Mutating a helical minibinder against a GGDEF domain

A phenylalanine on a loop near the start of the target chain marked one edge of this binding site, beside a helix carrying two adjacent aspartates. The target was a GGDEF domain-containing protein from Eubacteriales, possibly just one domain of it, and the binder was a 77-residue minibinder. All structures and binding changes described here were computed, and none was measured at the bench.

Target sequence: MANTDFMTELKNRNSYETDRQNLDAKKKWNGLTVAVIDVNNLKLVNDRLGHAVGDDCIVNAARVLQSVESQKVTAYRYGGDEFILLLENYPEPEKLLVRVKEKFAKYGDKQEVPVALAAGYAQFDENLDQEIADTQRRADEQMYQDKMKIKRSQEKRGNVENGH

Starting binder: SQAEEDARLQRKVMERRIRVLKRFDLSPEIQAMVDEAERLYNAGENEAADEVARRLRIALIKAGLYDKVIEEDLAEI

In silico complex, binder last:
């Protein structure tokens, strides 16, 4: 309860902050990757289809993230439409995020208002980071760029469909 | 209007969900929520129905039924 998000059953933000602080205290940074994930278009879903449908999108994203959890991968619900993966000594985090996006697309592409995941990741780097929060910030910046790329792709698709 | 189109789309989505739910052997509590949501959507009271549907999802998760419901809902598309 105190460590688990009731809607998604993932670990919650408080649990992430505790785990992050414990890792920082132990300086257990070697091989650590932070991934930040966002469900795009959720506001549009809520506005057009109601919050029950928006909640479904959040839960389905969480289920995809849950499906890739392991001893090396922990998933958290960080905010309303944001998730974090902590990857400990996980090879090829980019391939994991591609797999996550593809798994979610099987659901998200079929929705009446399509939704997708934006994602970014960063590996802890002692030359750039003093703590995991710095790593998280770099991952968030990459996720934001991915979000903008997805938005531009959707605008091109919409303009062709609407303009013709 | 856009609001009317959105309301129709929301009802279409939720009618599919309710159709799927009718395939399950639901507890009396969950069945009552399904019936109330259906009544409200049919009456065009989408905001009230949305609140019931949100509580219904929580009950389905607690009952261990939600993942199967979503799987069958997706298959209807």
């Amino acid at each position: 309860m105190a460590n688990t998000d009731f809607m998604t059953e993932l670990k919650n933000r408080n649990s992430y902050e505790t785990d992050r602080q414990n890792l920082d205290a132990k300086k257990k940074w070697n091989g650590l990757t932070v991934a930040v994930i966002d469900v795009n278009n959720l506001k549009l879903v809520n506005d057009r289809l109601g919050h029950a449908v928006g909640d479904d999108c959040i839960v389905n994203a969480a289920r995809v993230l849950q499906s890739v959890e392991s001893q090396k991968v922990t998933a958290y619900r960080y905010g309303g439409d944001e998730f974090i993966l902590l990857l400990e000594n996980y090879p090829e985090p980019e391939k994991l995020l591609v797999r996550v996006k593809e798994k979610f697309a099987k659901y998200g592409d079929k929705q009446e208002v399509p939704v997708a995941l934006a994602a970014g990741y960063a590996q802890f780097d002692e030359n750039l980071d003093q703590e995991i929060a710095d790593t998280q910030r770099r991952a968030d910046e990459q996720m934001y760029q991915d979000k903008m790329k997805i938005k531009r792709s959707q605008e091109k698709r919409g303009n062709v469909e609407n303009g013709h | 209007s856009q609001a009317e189109e959105d309301a129709r789309l929301q009802r279409k989505v939720m009618e599919r969900r309710i159709r799927v739910l009718k395939r399950f052997d639901l507890s009396p509590e969950i069945q009552a929520m399904v019936d109330e949501a259906e009544r409200l959507y049919n009456a065009g009271e989408n905001e009230a129905a949305d609140e019931v549907a949100r509580r219904l999802r929580i009950a389905l998760i607690k009952a261990g039924l939600y993942d199967k419901v979503i799987e069958e809902d997706l298959a209807e598309i």

In the starting model, binder helix 1 ran past target residues Arg48, Leu49, Glu112 and Asp56. Helix 3 faced the target's Gly50 to Asp55 stretch and the loop holding Phe6 and Met7, while helix 4 reached Asp56, Val59, Arg63, Tyr107 and Lys110. Each mutant was built on the best design so far, called the parent sequence, and compared with it.

1. R17F put an aromatic ring in place of Arg17, which formed a salt bridge from binder helix 1 to the target's Asp56. Predicted affinity was much lower. The mutant could not be placed on the target with confidence, so there were no reliable new contacts to read. Phenylalanine has no charge to offer a carboxylate, and losing that pairing was the likely cause.

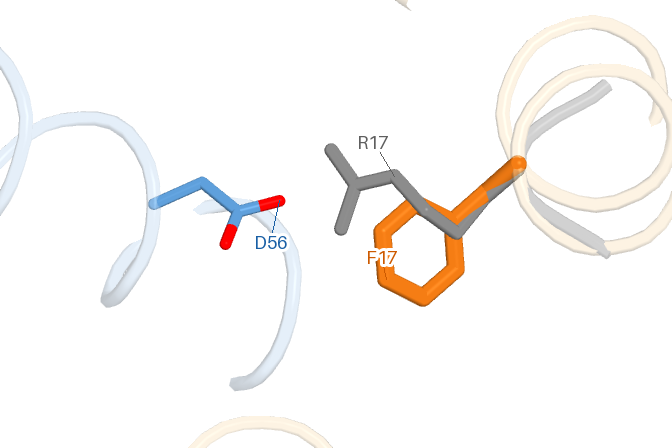
R17F near target Asp56, with the old side chain in gray, the new one in orange and target residues in blue. These views use one predicted model apiece and draw its polar contacts as dashes; the discussion ignores those that don't recur across predictions.

2. R57K changed an arginine on binder helix 3 that lay against the target's Met7 and Asp55 and formed a salt bridge with the latter. Predicted affinity fell steeply, and no dependable binding mode emerged. Lysine keeps the positive charge, so charge alone was evidently not enough here. Its flexible chain and compact charged tip may have fitted the spot poorly, though the model could not show this.

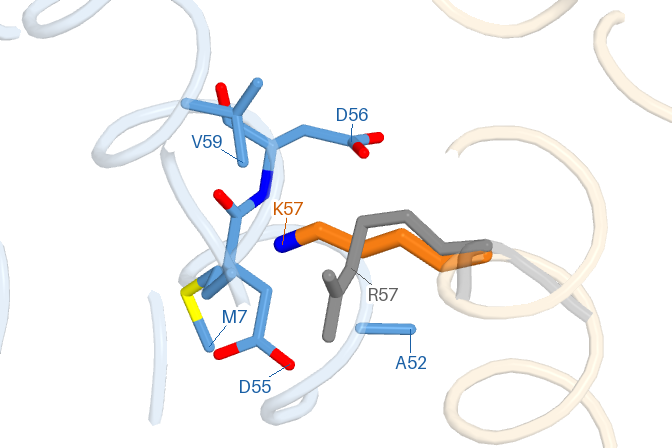
R57K with target Met7, Ala52, Asp55, Asp56 and Val59.

3. V13R swapped the small Val13 of binder helix 1, which rested against target Glu112, for a long, positive side chain. The result was a far lower predicted affinity. The binder adopted a different orientation, in which Arg13 formed a salt bridge with target Glu9, touched Phe6 and hydrogen-bonded to its backbone. Arginine was probably too large for the original spot, and its attractive new contacts did not make up for leaving that arrangement.

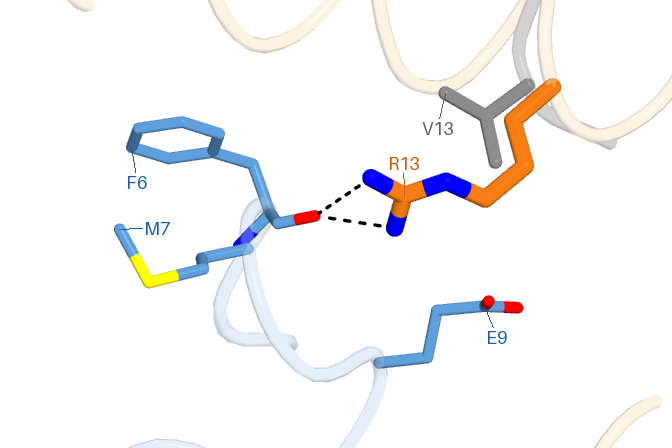
V13R with target Phe6, Met7 and Glu9.

4. L9H altered Leu9 on binder helix 1, whose side chain packed against the target's Leu49 and Glu112. This mutant had much lower predicted affinity. The binder shifted, leaving His9 against target Phe6. Also gone were the salt bridge from binder Asp6 to Arg48, the hydrogen bond from binder Gln10 to the Leu49 backbone, and the packing of binder Val13 on Glu112. A polar ring apparently could not replace the leucine-to-leucine contact that helped seat this helix.

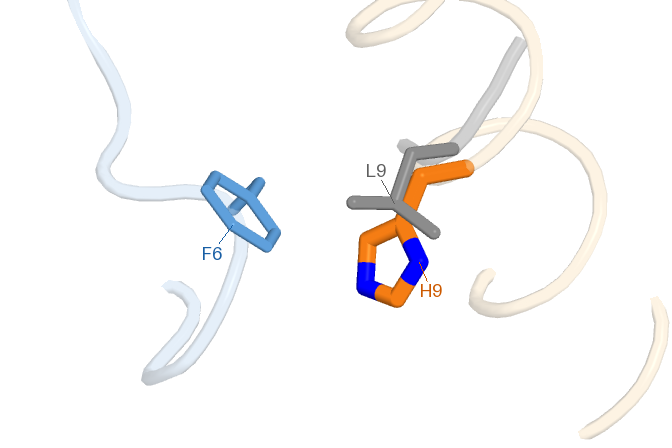
L9H with target Phe6.

5. Q2D placed a negative charge near the start of binder helix 1, where Gln2 only grazed target Arg48. Predicted affinity dropped sharply, and the modelled complex was too uncertain to interpret. An aspartate near an arginine would normally look favorable, and the faint original contact did not explain the loss.

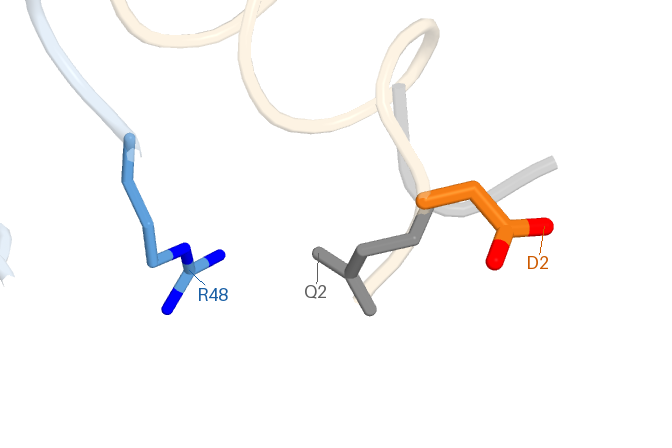
Q2D with target Arg48.

6. Y66I replaced Tyr66 on binder helix 4, which hydrogen-bonded to target Asp56 and lay against Val59. Affinity was predicted to be far lower, with no trustworthy placement of the binder. Isoleucine is hydrophobic, but it is shorter than tyrosine and has no hydroxyl. It presumably could not cover the valine and reach the aspartate as the ring had.

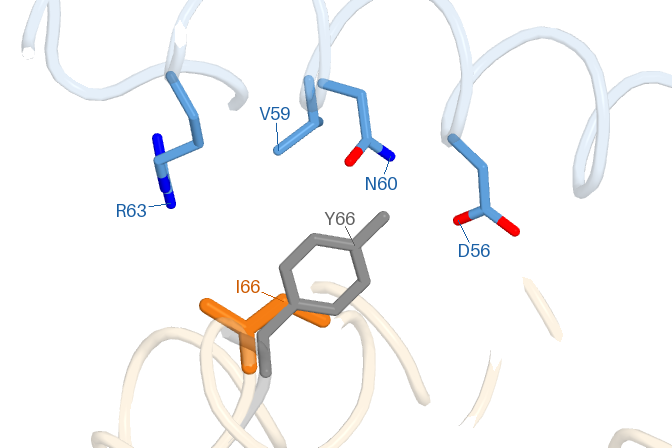
Y66I with target Asp56, Val59, Asn60 and Arg63.

7. Q10V removed the amide of Gln10 on binder helix 1, which touched target Leu49 and hydrogen-bonded to its backbone. Predicted affinity was essentially unchanged, and the parent sequence was retained. Val10 still packed on Leu49 without the hydrogen bond. That bond therefore seemed dispensable, at least when a nonpolar side chain maintained the contact.

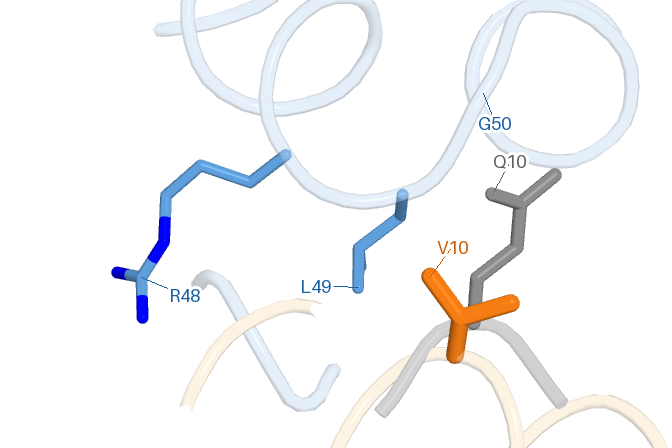
Q10V with target Arg48, Leu49 and Gly50.

8. V13I added one carbon to binder Val13, the residue resting on target Glu112. It made little difference to predicted affinity, so valine stayed. Ile13 kept the Glu112 contact and also reached target Leu49. The position appeared to have room for a modest nonpolar extension, unlike the arginine tried earlier, but the extra contact brought no clear benefit.

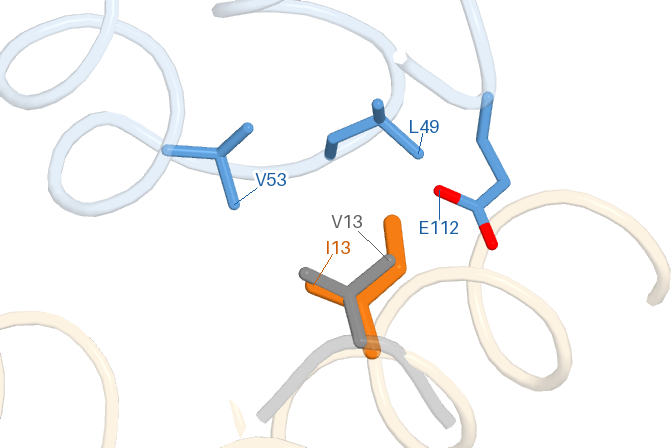
V13I with target Leu49, Val53 and Glu112.

9. L74W enlarged Leu74 on binder helix 4, which packed against the target's Tyr107 and Lys110. Predicted affinity was lower. Trp74 still touched Tyr107 but now contacted Asn60 in place of Lys110. The broad, rigid indole may have suited this surface less well than leucine, with the polar asparagine making a poor packing partner.

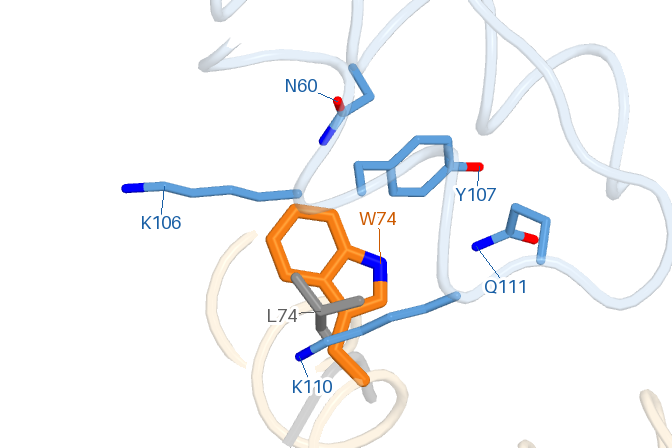
L74W with target Asn60, Lys106, Tyr107, Lys110 and Gln111.

10. R17S substituted a short, polar side chain for binder Arg17, the salt-bridge partner of target Asp56. A large fall in predicted affinity followed. The binder sat differently on the target, with Ser17 hydrogen-bonded to Arg63. Serine has neither the reach nor the charge of arginine, which probably left helix 1 without its tether to Asp56.

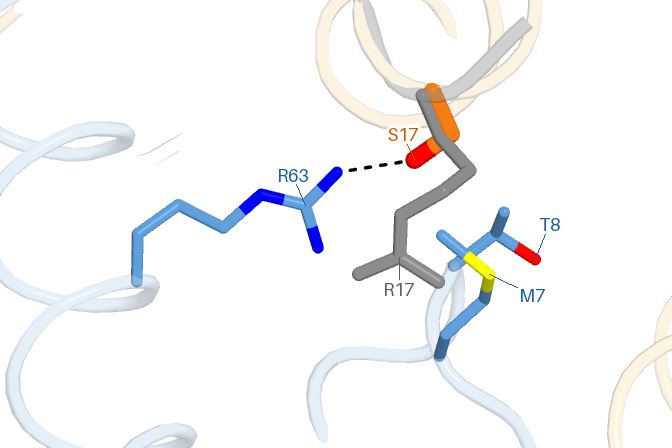
R17S with target Met7, Thr8 and Arg63.

11. Q10N shortened binder Gln10 by one methylene while keeping the amide that had bonded to the backbone of target Leu49. Predicted affinity was far lower, and the binder's position was left uncertain. Since valine had been tolerated, a lost hydrogen bond alone could not account for this. Asparagine offers little nonpolar surface for Leu49 and is a weak helix former, and either could have contributed.

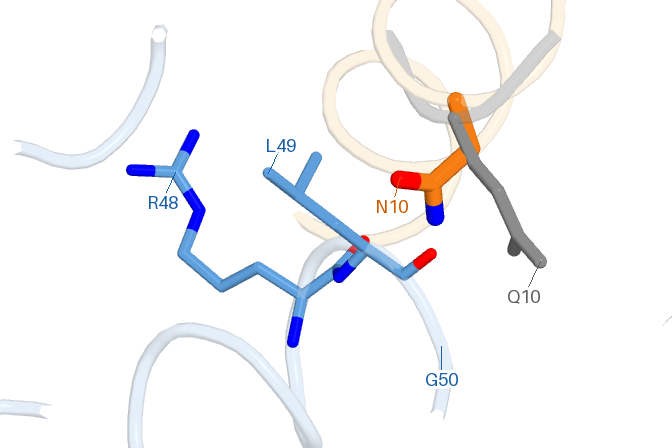
Q10N with target Arg48, Leu49 and Gly50.

12. R17M exchanged binder Arg17, still paired with target Asp56, for a long, flexible, neutral residue. Predicted affinity came out much lower, with no reliable bound arrangement. Methionine preserves much of arginine's length, so this result, together with those for phenylalanine and serine, pointed to the charged guanidinium group as the important feature.

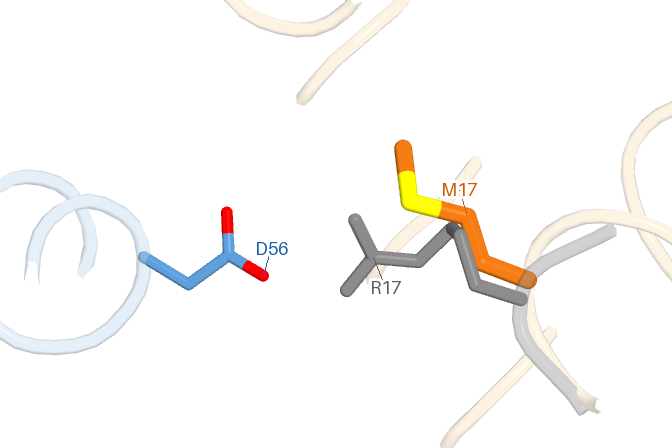
R17M with target Asp56.

13. I58Q introduced an amide at Ile58 on binder helix 3, which packed against target Phe6. Predicted affinity was higher, and this mutant became the parent sequence. Gln58 kept the Phe6 contact and added a hydrogen bond to its backbone, while neighboring binder Arg57 lost touch with Met7. Loops often leave backbone groups available, and glutamine probably helped by reaching one while its methylenes still packed.

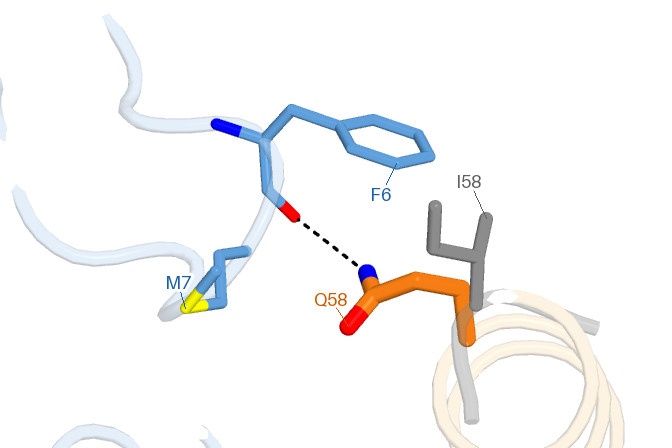
I58Q with target Phe6 and Met7.

14. R57L removed the charge of binder Arg57, which in the new parent sequence packed on target Asp55 and formed a salt bridge with it. Predicted affinity rose, and the mutation was carried forward alongside I58Q. Leu57 lay against Asp55 with no salt bridge. Elsewhere, binder Gln58 gained contact with Met7 and Tyr66 packed on Asp56, although Leu74 lost Lys110. A compact, helix-friendly leucine may have let its neighbors settle closer. Fit thus seemed to matter more than charge here, with the caveat that lysine had been tried before Gln58 was present.

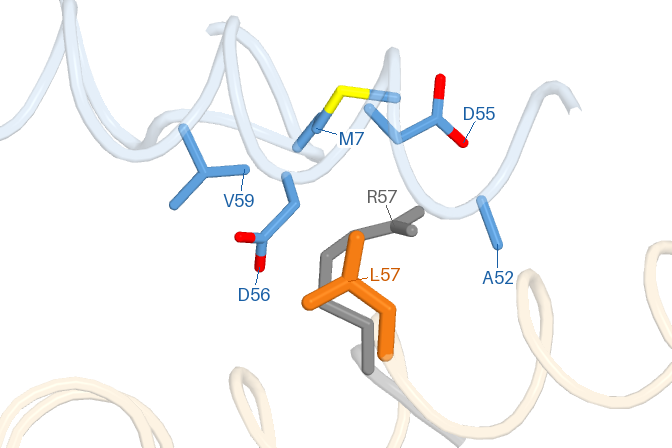
R57L with target Met7, Ala52, Asp55, Asp56 and Val59.

15. Y66N put a small amide in place of binder Tyr66, which by now hydrogen-bonded to the target's Asp56 and Asn60 and packed on Asp56 and Val59. The mutant's predicted affinity was lower than that of the parent sequence. Asn66 merely brushed Val59, and binder Gln58 lost its Met7 contact. Asparagine can form hydrogen bonds, but it was probably too short to reach tyrosine's partners.

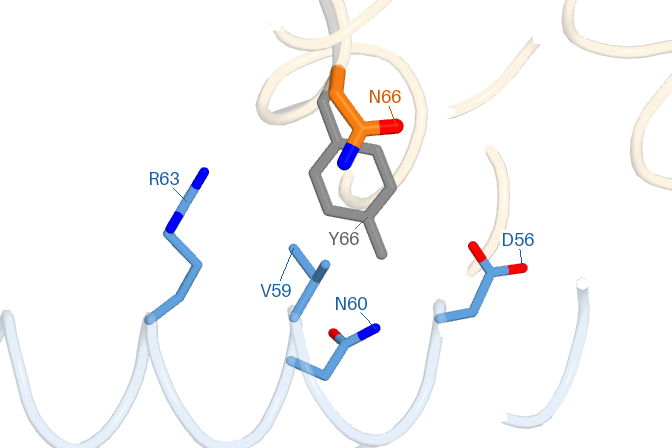
Y66N with target Asp56, Val59, Asn60 and Arg63.

16. Y66S kept a hydroxyl at binder position 66 but removed the ring that spanned the target's Asp56, Val59 and Asn60. Predicted affinity was much lower. Ser66 made only a glancing contact with target Arg63, binder Ile61 moved from Val59 to Met7, and Gln58 lost Met7. Taken with isoleucine and asparagine, this suggested that the position needed both the ring's packing surface and a polar group held at its far end.

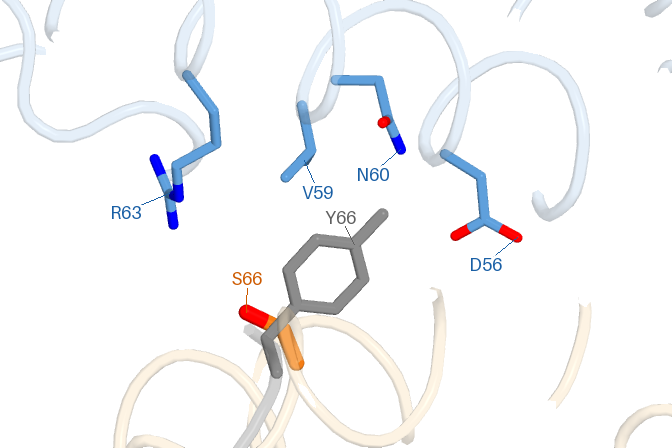
Y66S with target Asp56, Val59, Asn60 and Arg63.

The best design overall was R57L+I58Q, from mutant 14. Its predicted affinity was much higher than that of the starting binder, and its interface was modelled with confidence.

Final binder: SQAEEDARLQRKVMERRIRVLKRFDLSPEIQAMVDEAERLYNAGENEAADEVARRLLQALIKAGLYDKVIEEDLAEI

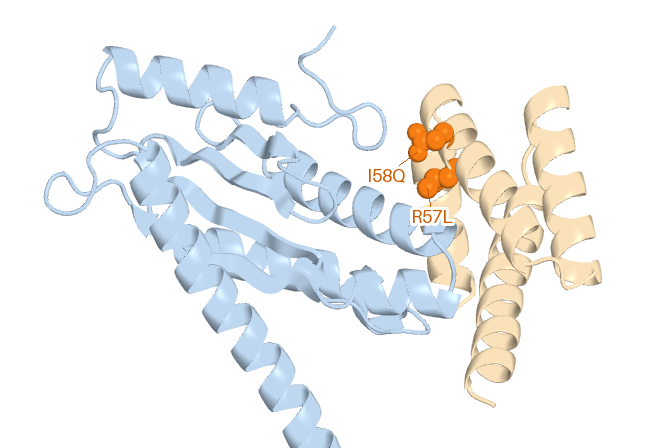
The whole final complex, with the target in pale blue, the binder in pale orange and the mutated side chains as orange spheres.

The predictions favored a binder that engaged target Asp56 with both an arginine at position 17 and a tyrosine at 66, whose ring also covered Val59. Around target Leu49 they favored leucine at binder position 9, glutamine or valine at 10, and valine or isoleucine at 13. On helix 3 they preferred glutamine at 58, beside the Phe6 loop, and leucine at 57, against Asp55. Leucine was also preferred to tryptophan at 74, facing Tyr107. The final model further included salt bridges from binder Asp6, Arg16, Arg54 and Asp67 to target Arg48, Glu112, Asp55 and Arg63 respectively, and hydrogen bonds from binder Asp50 to the His51 and Ala52 backbone, but those binder positions were never varied.

The predictions argued against neutral residues at binder position 17, smaller ones at 66, histidine at 9 and arginine at 13. They also disfavored changes that looked harmless, namely lysine at 57, asparagine at 10 and aspartate at 2, so chemical similarity or a nearby opposite charge was a poor guide on its own.